# Mutating a nanobody against a Coriobacteriia toxin

The target is a toxin from Coriobacteriia: MPDKVAERWKIEAVLALVRAVPYERFVIAGLGNPQGKTRRFMQLVGFGGRQVHETVCGLRVSDYSAGPLPDDKGRPHDVWVFGTYVPAFEVYVKLAVFFSSGSAQAVCVSFHEAEYRLSYPYRREVPKLV

The starting nanobody, numbered sequentially rather than by an antibody scheme: EVQLVESGGGLVQAGGSLRLSCAASGFTFDVLYSGWYRQAPGKQRVVVASIFKSGSTNYANSVKGRFTISRDNAKNTVYLQMNSLKPEDTAVYYCARPDKSETVSSVSWGQGTQVTVSS

Backbone model:
């Protein structure tokens, strides 16, 4: 049996919360690691933190791939997997969204080239990559 | 369906300048950013410059200070001003952008314009 697909309204709610997080509260994990996939991919495509934030804020329900899922490093917040495109690449995006100190918080846990084609339960057409 | 058409390529001597244009027509989805990419013979297509909806820009290190990306939203057109051209800038230049809707996530590419820089 395939994993359960989250209801559309839950994905919409998660994305609305992500969009409500301004850049100063938006965390990109792993930037301190020069060998990390996210840092290396950002360098490859010329994205800084603001471009990653803007890309994440542009995600739609059609970009949803999986989640909610437990964090694979045991952090207390569920993660949500999306796919998007930086024209030459399918990009794996993993997000955690939660409240802390009375405000919505967002962590981009991953932002790097997908290692395999992602599934997109709410997408009618998957673009062809160059 | 969005169509992207590049123009402005050609043959130019090293040190010269060219201005590329990328005109978009057809349906417009929510456009997150637009970018210029290039592909030299036998190599992979790589990013040259991008301009985001917010107006922020990014450049490959090899072109910083020489190339400028800009956009005219009224004309639905993205530009690449290329100055101080070098033979290593020789490539087919493509514009591209991701387009999104509630049911579609797509990438639109132009057909490309050749830039040849002679020594």

All structures and binding effects described here, however believable, are computed predictions rather than measurements.

## Candidate 1

Problem: The starting nanobody is the first reference. What follows from mutating its CDR3 residue Thr103 to Tyr?

Solution: Predicted affinity falls. Thr103 forms a backbone-to-backbone hydrogen bond with target Arg124, and the mutant cannot be placed reliably. Tyrosine has the same backbone groups, so its bulk or conformational preference may be responsible.

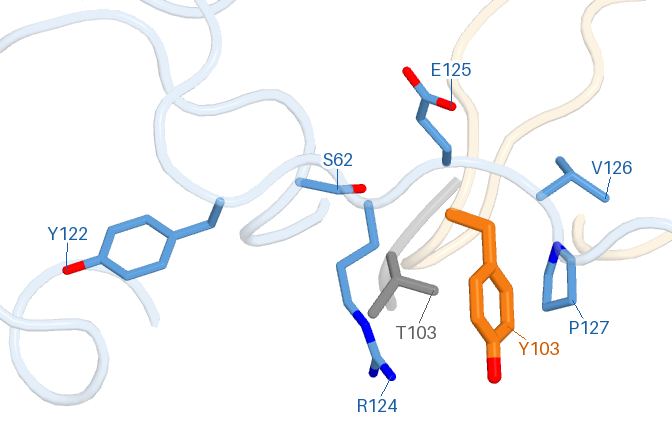
Thr103 to Tyr near target Arg124 and Glu125, with the old side chain gray, the new one orange and target residues blue. The close-ups each come from a single predicted structure, whose polar contacts are dashed; the text goes by what most predictions agree on, which may be fewer bonds.

## Candidate 2

Problem: How does the nanobody respond to Glu102 to Pro in CDR3?

Solution: The modelled interface deteriorates sharply, leaving no dependable binding geometry. Glu102 only grazes target Arg8 and Ser62, so its contacts explain little. Proline restricts the backbone and removes its amide hydrogen, which could distort the loop.

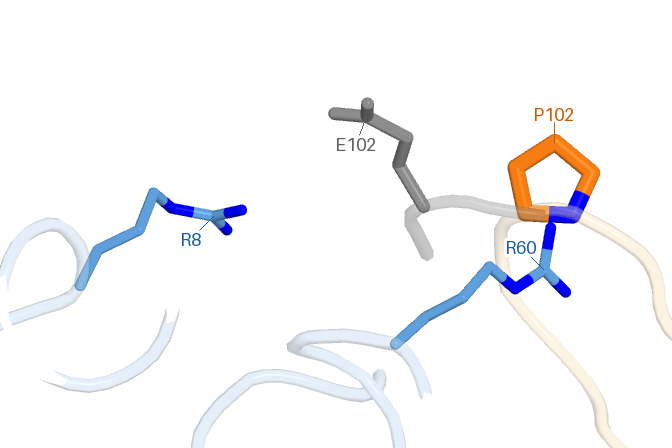
Glu102 to Pro, with target Arg8 and Arg60.

## Candidate 3

Problem: What is the effect of Lys53 to His in the binder's CDR2?

Solution: This mutation is predicted to be very harmful. Lys53 makes only marginal contact with target Glu54, and the histidine's placement is uncertain. Losing a positive charge near that acid may matter, but the contacts do not account for so large an effect.

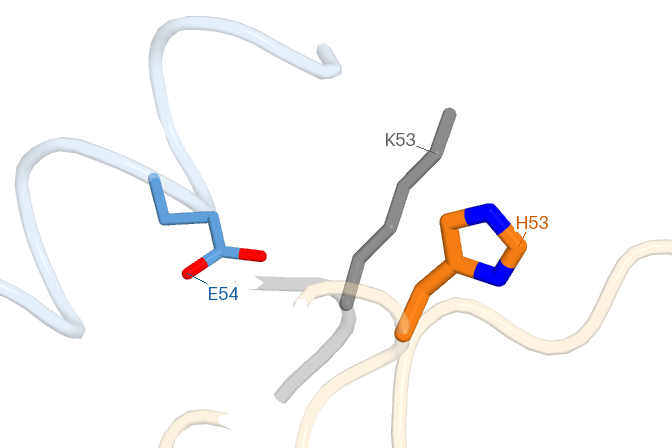
Lys53 to His beside target Glu54.

## Candidate 4

Problem: In CDR1, how does Asp30 to Trp compare with the reference?

Solution: Predicted affinity falls steeply. Asp30 forms a salt bridge with Arg60 in a target loop. The mutant yields no trustworthy complex, but a large neutral ring presumably cannot stand in for a short acidic side chain.

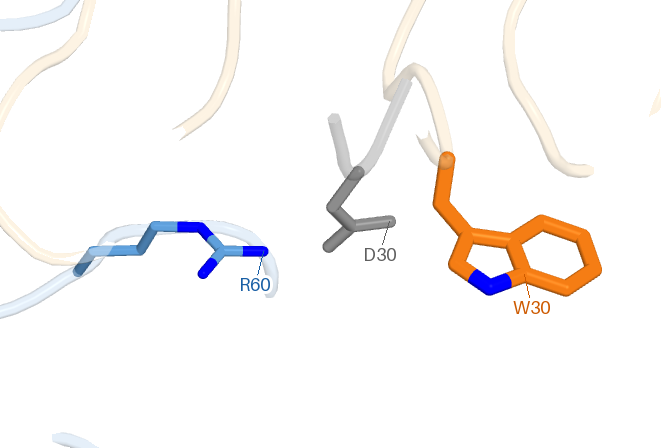
Asp30 to Trp beside target Arg60.

## Candidate 5

Problem: What does Tyr33 to Leu do in CDR1?

Solution: The modelled interface deteriorates greatly. Tyr33 rests against target Phe47, Val86 and Pro87 and hydrogen-bonds to the backbone of Tyr85. Leucine may fit this largely nonpolar patch poorly in the current reference, although the mutant's structure is too uncertain to show how.

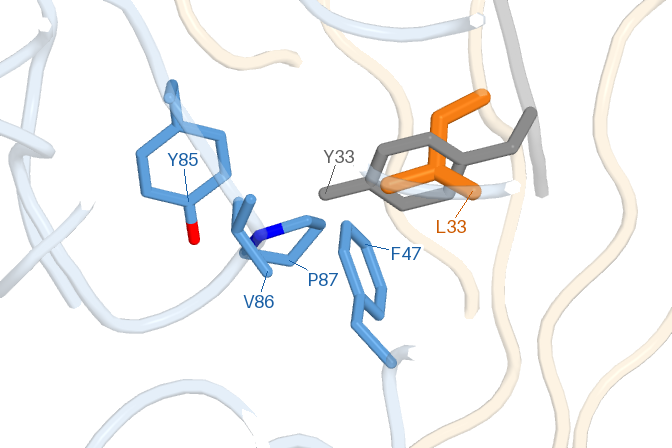
Tyr33 to Leu among target Phe47, Tyr85, Val86 and Pro87.

## Candidate 6

Problem: Ser105 to Thr adds a methyl group in CDR3. What is the result?

Solution: A large fall in predicted affinity follows. Ser105 hydrogen-bonds to target Asp63 and Arg123 and lies against that arginine. Threonine keeps the hydroxyl but gives no convincing bound arrangement, suggesting that this polar site has little room for a branch.

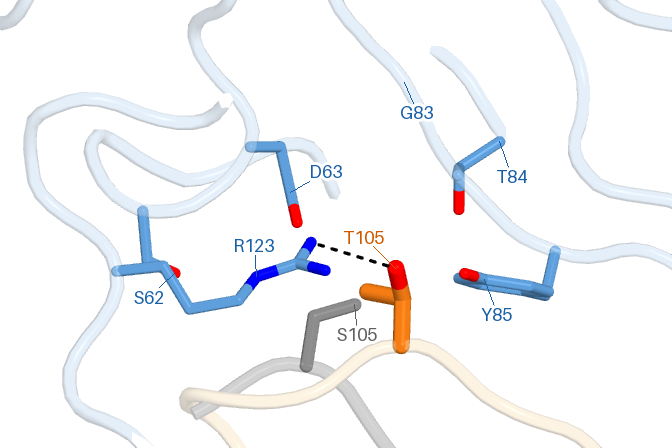
Ser105 to Thr near target Asp63, Tyr85 and Arg123.

## Candidate 7

Problem: How does Phe52 to Met fare in CDR2?

Solution: It is predicted to be strongly harmful. Phe52 sits against target Phe47 and the helix residues Gln51 and Glu54. Methionine's contacts cannot be assigned with confidence. Although hydrophobic, its flexible chain probably makes a poor substitute for a broad, flat ring.

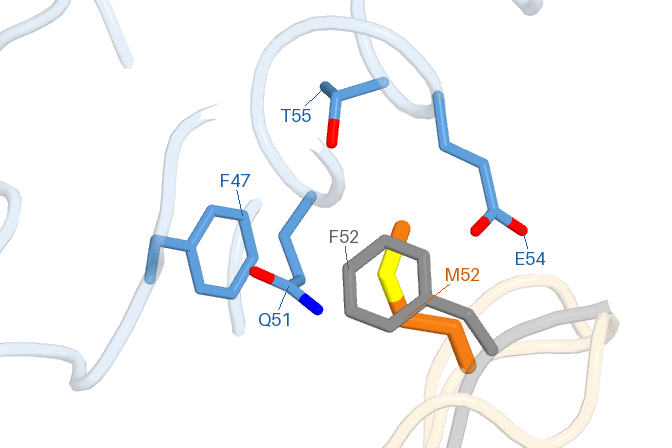
Phe52 to Met, with target Phe47, Gln51 and Glu54.

## Candidate 8

Problem: What happens with Asp30 to Glu, which lengthens an acidic side chain in CDR1?

Solution: Predicted affinity falls, though less than with tryptophan. Whether the salt bridge to target Arg60 survives is unclear, because the mutant has no well-defined placement. Charge alone appears insufficient, and aspartate's shorter reach may matter too.

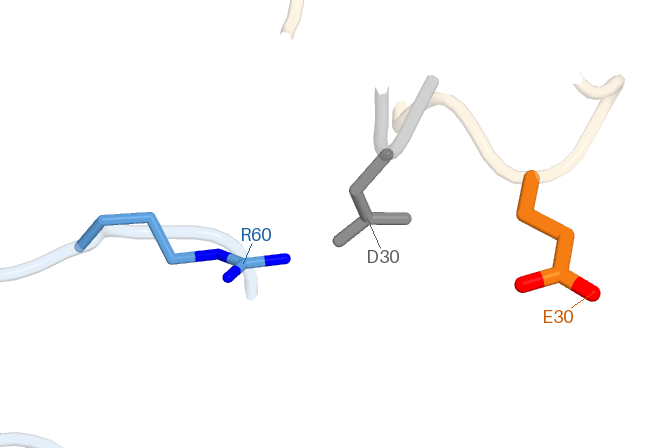
Asp30 to Glu beside target Arg60, overlaid on the reference pose.

## Candidate 9

Problem: What comes of Glu102 to Trp in CDR3?

Solution: The modelled interface deteriorates severely. Glutamate's faint contacts with target Arg8 and Ser62 offer little explanation, and tryptophan's are unresolved. Both proline and tryptophan remove a negative charge, so attraction to nearby target arginines is one possible contribution.

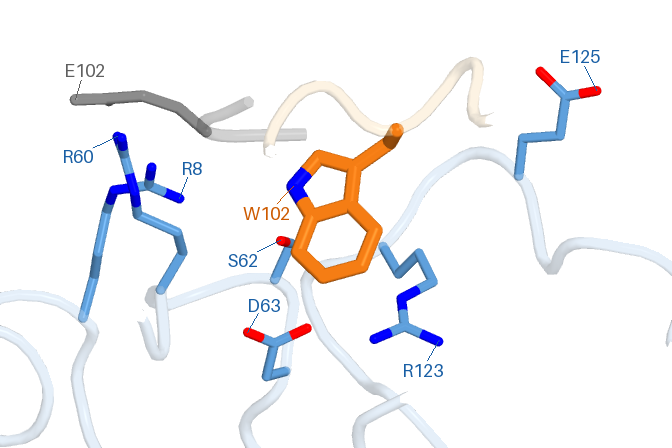
Glu102 to Trp, laid onto the reference pose near target Arg8, Arg60 and Ser62.

## Candidate 10

Problem: Ser101 to Gly removes a CDR3 side chain. How does the candidate compare?

Solution: Predicted affinity falls a long way, and the binding mode becomes uncertain. Ser101 hydrogen-bonds to target Ser62 through its own backbone. Glycine could in principle do the same, so added flexibility in the loop is a plausible cause.

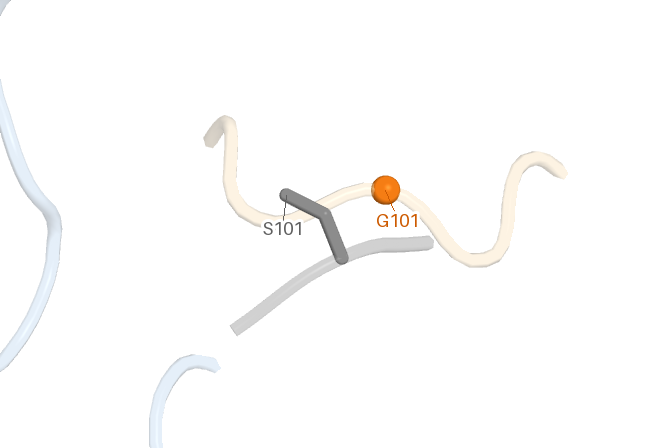
Ser101 to Gly, with no target residue close enough to be drawn.

## Candidate 11

Problem: What is the outcome of Leu32 to Phe in CDR1?

Solution: The mutation is predicted to be harmful. Leu32 leans on Glu54 and Thr55 in a target helix. No reliable fit emerges for phenylalanine, whose larger, stiffer side chain may be harder to accommodate against that helix.

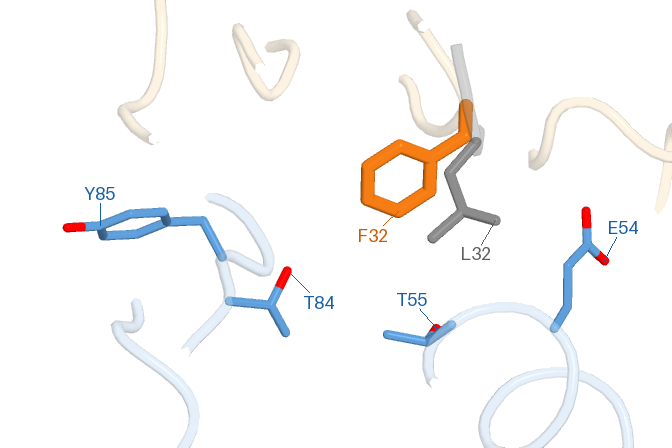
Leu32 to Phe near target Glu54, Thr55, Thr84 and Tyr85.

## Candidate 12

Problem: Phe52 to Arg puts a positive charge in CDR2. What follows?

Solution: The modelled interface deteriorates markedly. The ring that meets target Phe47, Gln51 and Glu54 is gone, and no credible complex shows arginine pairing with Glu54. Together with the methionine result, this suggests a preference for aromatic packing.

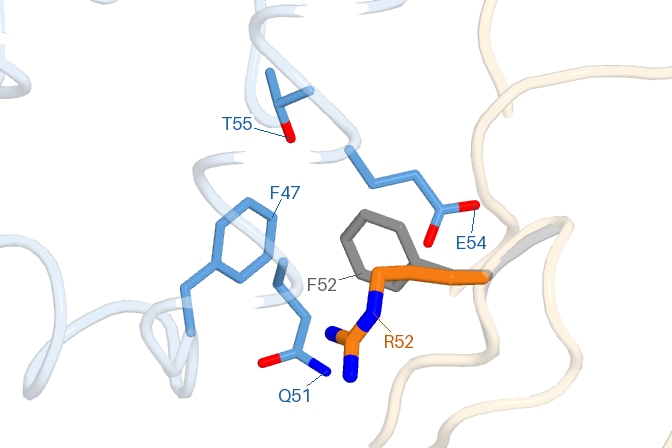
Phe52 to Arg, superimposed on the reference pose beside target Phe47, Gln51 and Glu54.

## Candidate 13

Problem: How does the nanobody respond to Pro98 to Leu in CDR3?

Solution: Predicted affinity rises sharply, and this candidate becomes the reference. Pro98 scarcely reaches Tyr85 on a target strand, whereas Leu98 packs against it. Elsewhere, binder Leu32 shifts from target Glu54 to Gly58, binder Tyr33 loses its hydrogen bond to the Tyr85 backbone, and binder Asn58 stops packing against target Gly46. The gain could come from the new packing, from releasing proline's constraint on the loop, or from both.

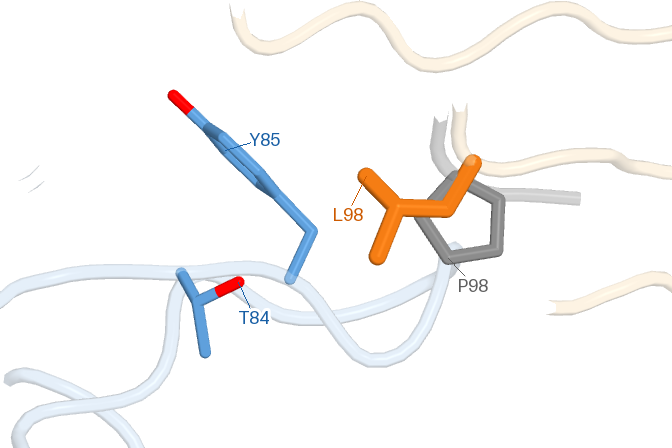
Pro98 to Leu beside target Thr84 and Tyr85.

## Candidate 14

Problem: With Leu98 in place, what does Asn58 to Tyr do in CDR2?

Solution: Predicted affinity is essentially unchanged, and the mutation is not kept. Asn58 hydrogen-bonds to the backbone of target Gly46 and to Gln51, against which it also rests. Tyrosine exchanges these interactions for packing against Gly46, apparently an even trade.

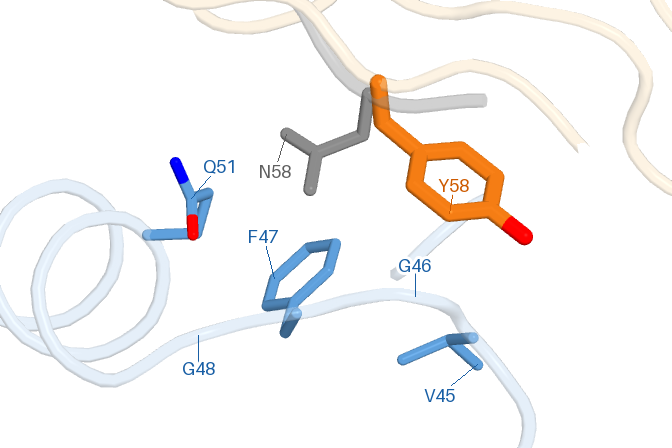
Asn58 to Tyr near target Val45, Gly46, Phe47 and Gln51.

## Candidate 15

Problem: What is the effect of Val104 to Glu in CDR3?

Solution: It is predicted to be harmless but no real help, so the reference stays. Val104 just brushes target Ser62. Glu104 forms a salt bridge with target Arg124, while binder Ser105 gains hydrogen bonds to target Asp63 and Arg123 relative to the current reference. However, the new acid also lies close to target Glu125, and that repulsion may cancel the gains.

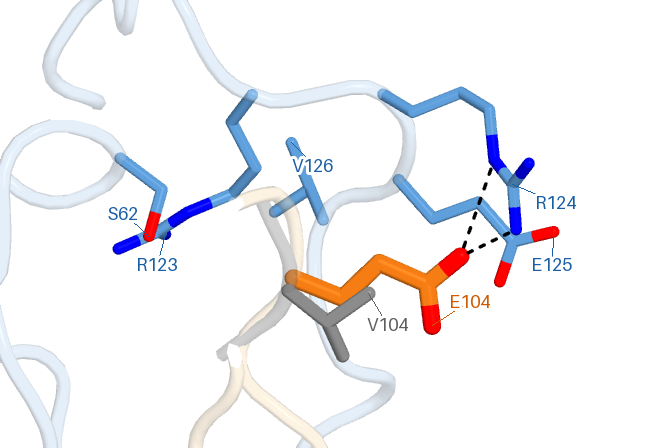
Val104 to Glu, with target Ser62, Arg123, Arg124 and Glu125.

## Candidate 16

Problem: How does Tyr33 to Ile in CDR1 compare with the reference?

Solution: The modelled interface improves, making this the new reference. Tyr33 packs against target Phe47 and Pro87, while the smaller Ile33 only skims Tyr85 and Pro87. Binder Asn58 gives up its hydrogen bond to target Gln51, but gains one to the Val45 backbone and settles against Gly46 and Phe47. The benefit may therefore be indirect, through better seating of CDR2.

Smaller size alone cannot explain it, given the leucine result in candidate 5. Isoleucine branches differently, and it enters a Leu98 design in which Tyr33 already lacks its hydrogen bond. Either difference could matter.

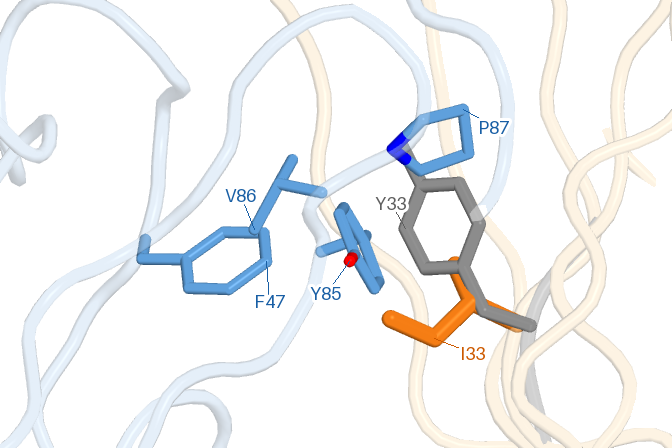
Tyr33 to Ile among target Phe47, Tyr85, Val86 and Pro87.

## Candidate 17

Problem: With Ile33 carried forward, what comes of Leu98 to Asp in CDR3?

Solution: Predicted affinity holds roughly steady, and leucine is retained. Packing against target Tyr85 gives way to glancing contacts with Tyr85 and Pro87, and binder Glu102 loses a backbone hydrogen bond to target Ser62. Since such different side chains perform alike, the earlier gain here probably owes more to removing proline than to hydrophobic packing.

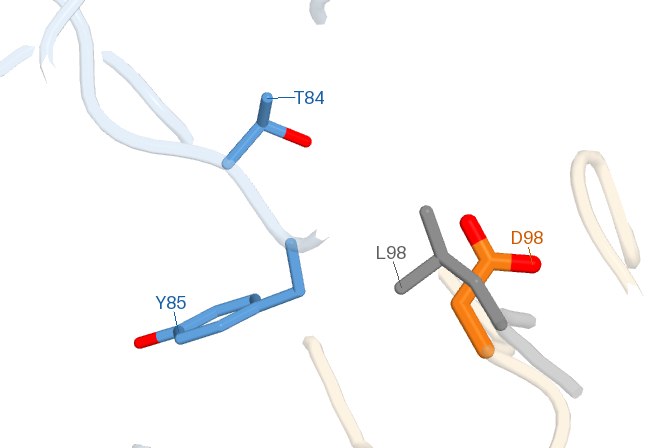
Leu98 to Asp beside target Thr84 and Tyr85.

## Candidate 18

Problem: Lys100 to Arg exchanges one basic CDR3 residue for another. What is the result?

Solution: The modelled interface deteriorates, so lysine stays. Lys100 lies along target Arg60, forms a salt bridge with Asp63 and hydrogen-bonds to Thr84. Arg100 instead bonds to the backbone of target Gly58 and brings its charge close to Arg60. Its broader head group seems to trade a well-placed ion pair for repulsion.

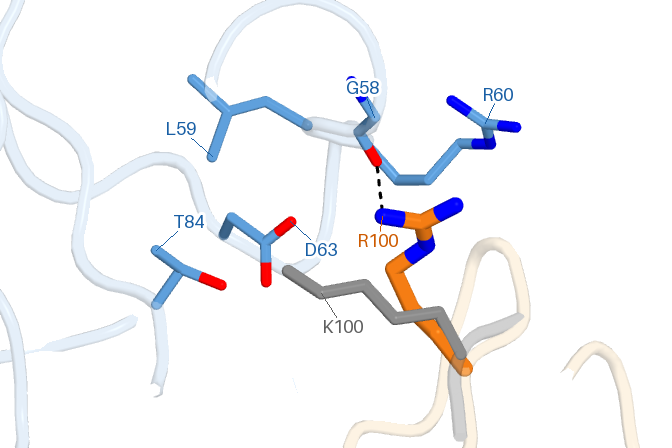
Lys100 to Arg near target Gly58, Arg60, Asp63 and Thr84.

## The final design and what the predictions favor

The best design is candidate 16, which carries Pro98 to Leu and Tyr33 to Ile. Its interface is confidently modelled, and its predicted affinity is far above that of the starting nanobody.

Final sequence: EVQLVESGGGLVQAGGSLRLSCAASGFTFDVLISGWYRQAPGKQRVVVASIFKSGSTNYANSVKGRFTISRDNAKNTVYLQMNSLKPEDTAVYYCARLDKSETVSSVSWGQGTQVTVSS

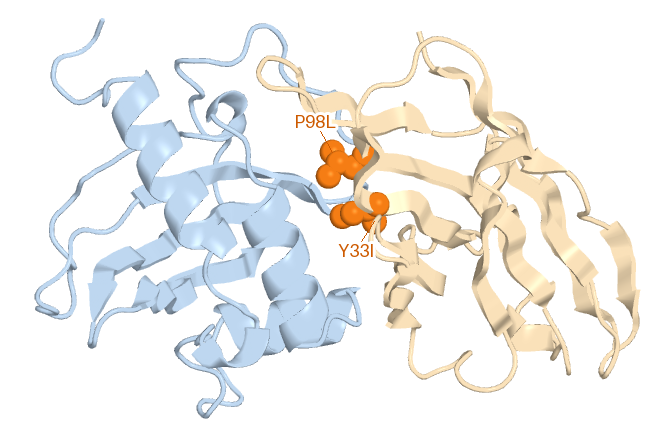
The final complex, with the target pale blue, the binder pale orange and the mutated side chains Ile33 and Leu98 as orange spheres.

The predictions favor a binder that covers target Tyr85 and Pro87 with nonpolar and aromatic side chains, here Tyr37, Ala96, Leu98, Val107 and Trp109. In CDR2, they favor the ring of Phe52 against target Phe47, Gln51 and Glu54, with the small polar Ser54 and Ser56 supplying hydrogen bonds.

The target's charged surface appears to demand precise geometry. In the final model, the binder's acidic Asp30 and Glu102 pair with target Arg60, while Lys100 and the small hydroxyl side chain of Ser105 engage target Asp63. The backbone of binder residues 101 to 103 bonds to target Ser62 and Arg124.

The models favor replacing proline at binder position 98 and, with leucine there, using isoleucine at 33. Positions 58 and 104 tolerate the mutations tried. The predictions argue against glycine at 101, proline or tryptophan at 102, bulky rings at 30, 32 or 103, histidine at 53, and loss of the ring at 52. Even the conservative Asp30 to Glu, Lys100 to Arg and Ser105 to Thr are predicted to be harmful, so those positions seem to need a particular shape as well as matching chemistry.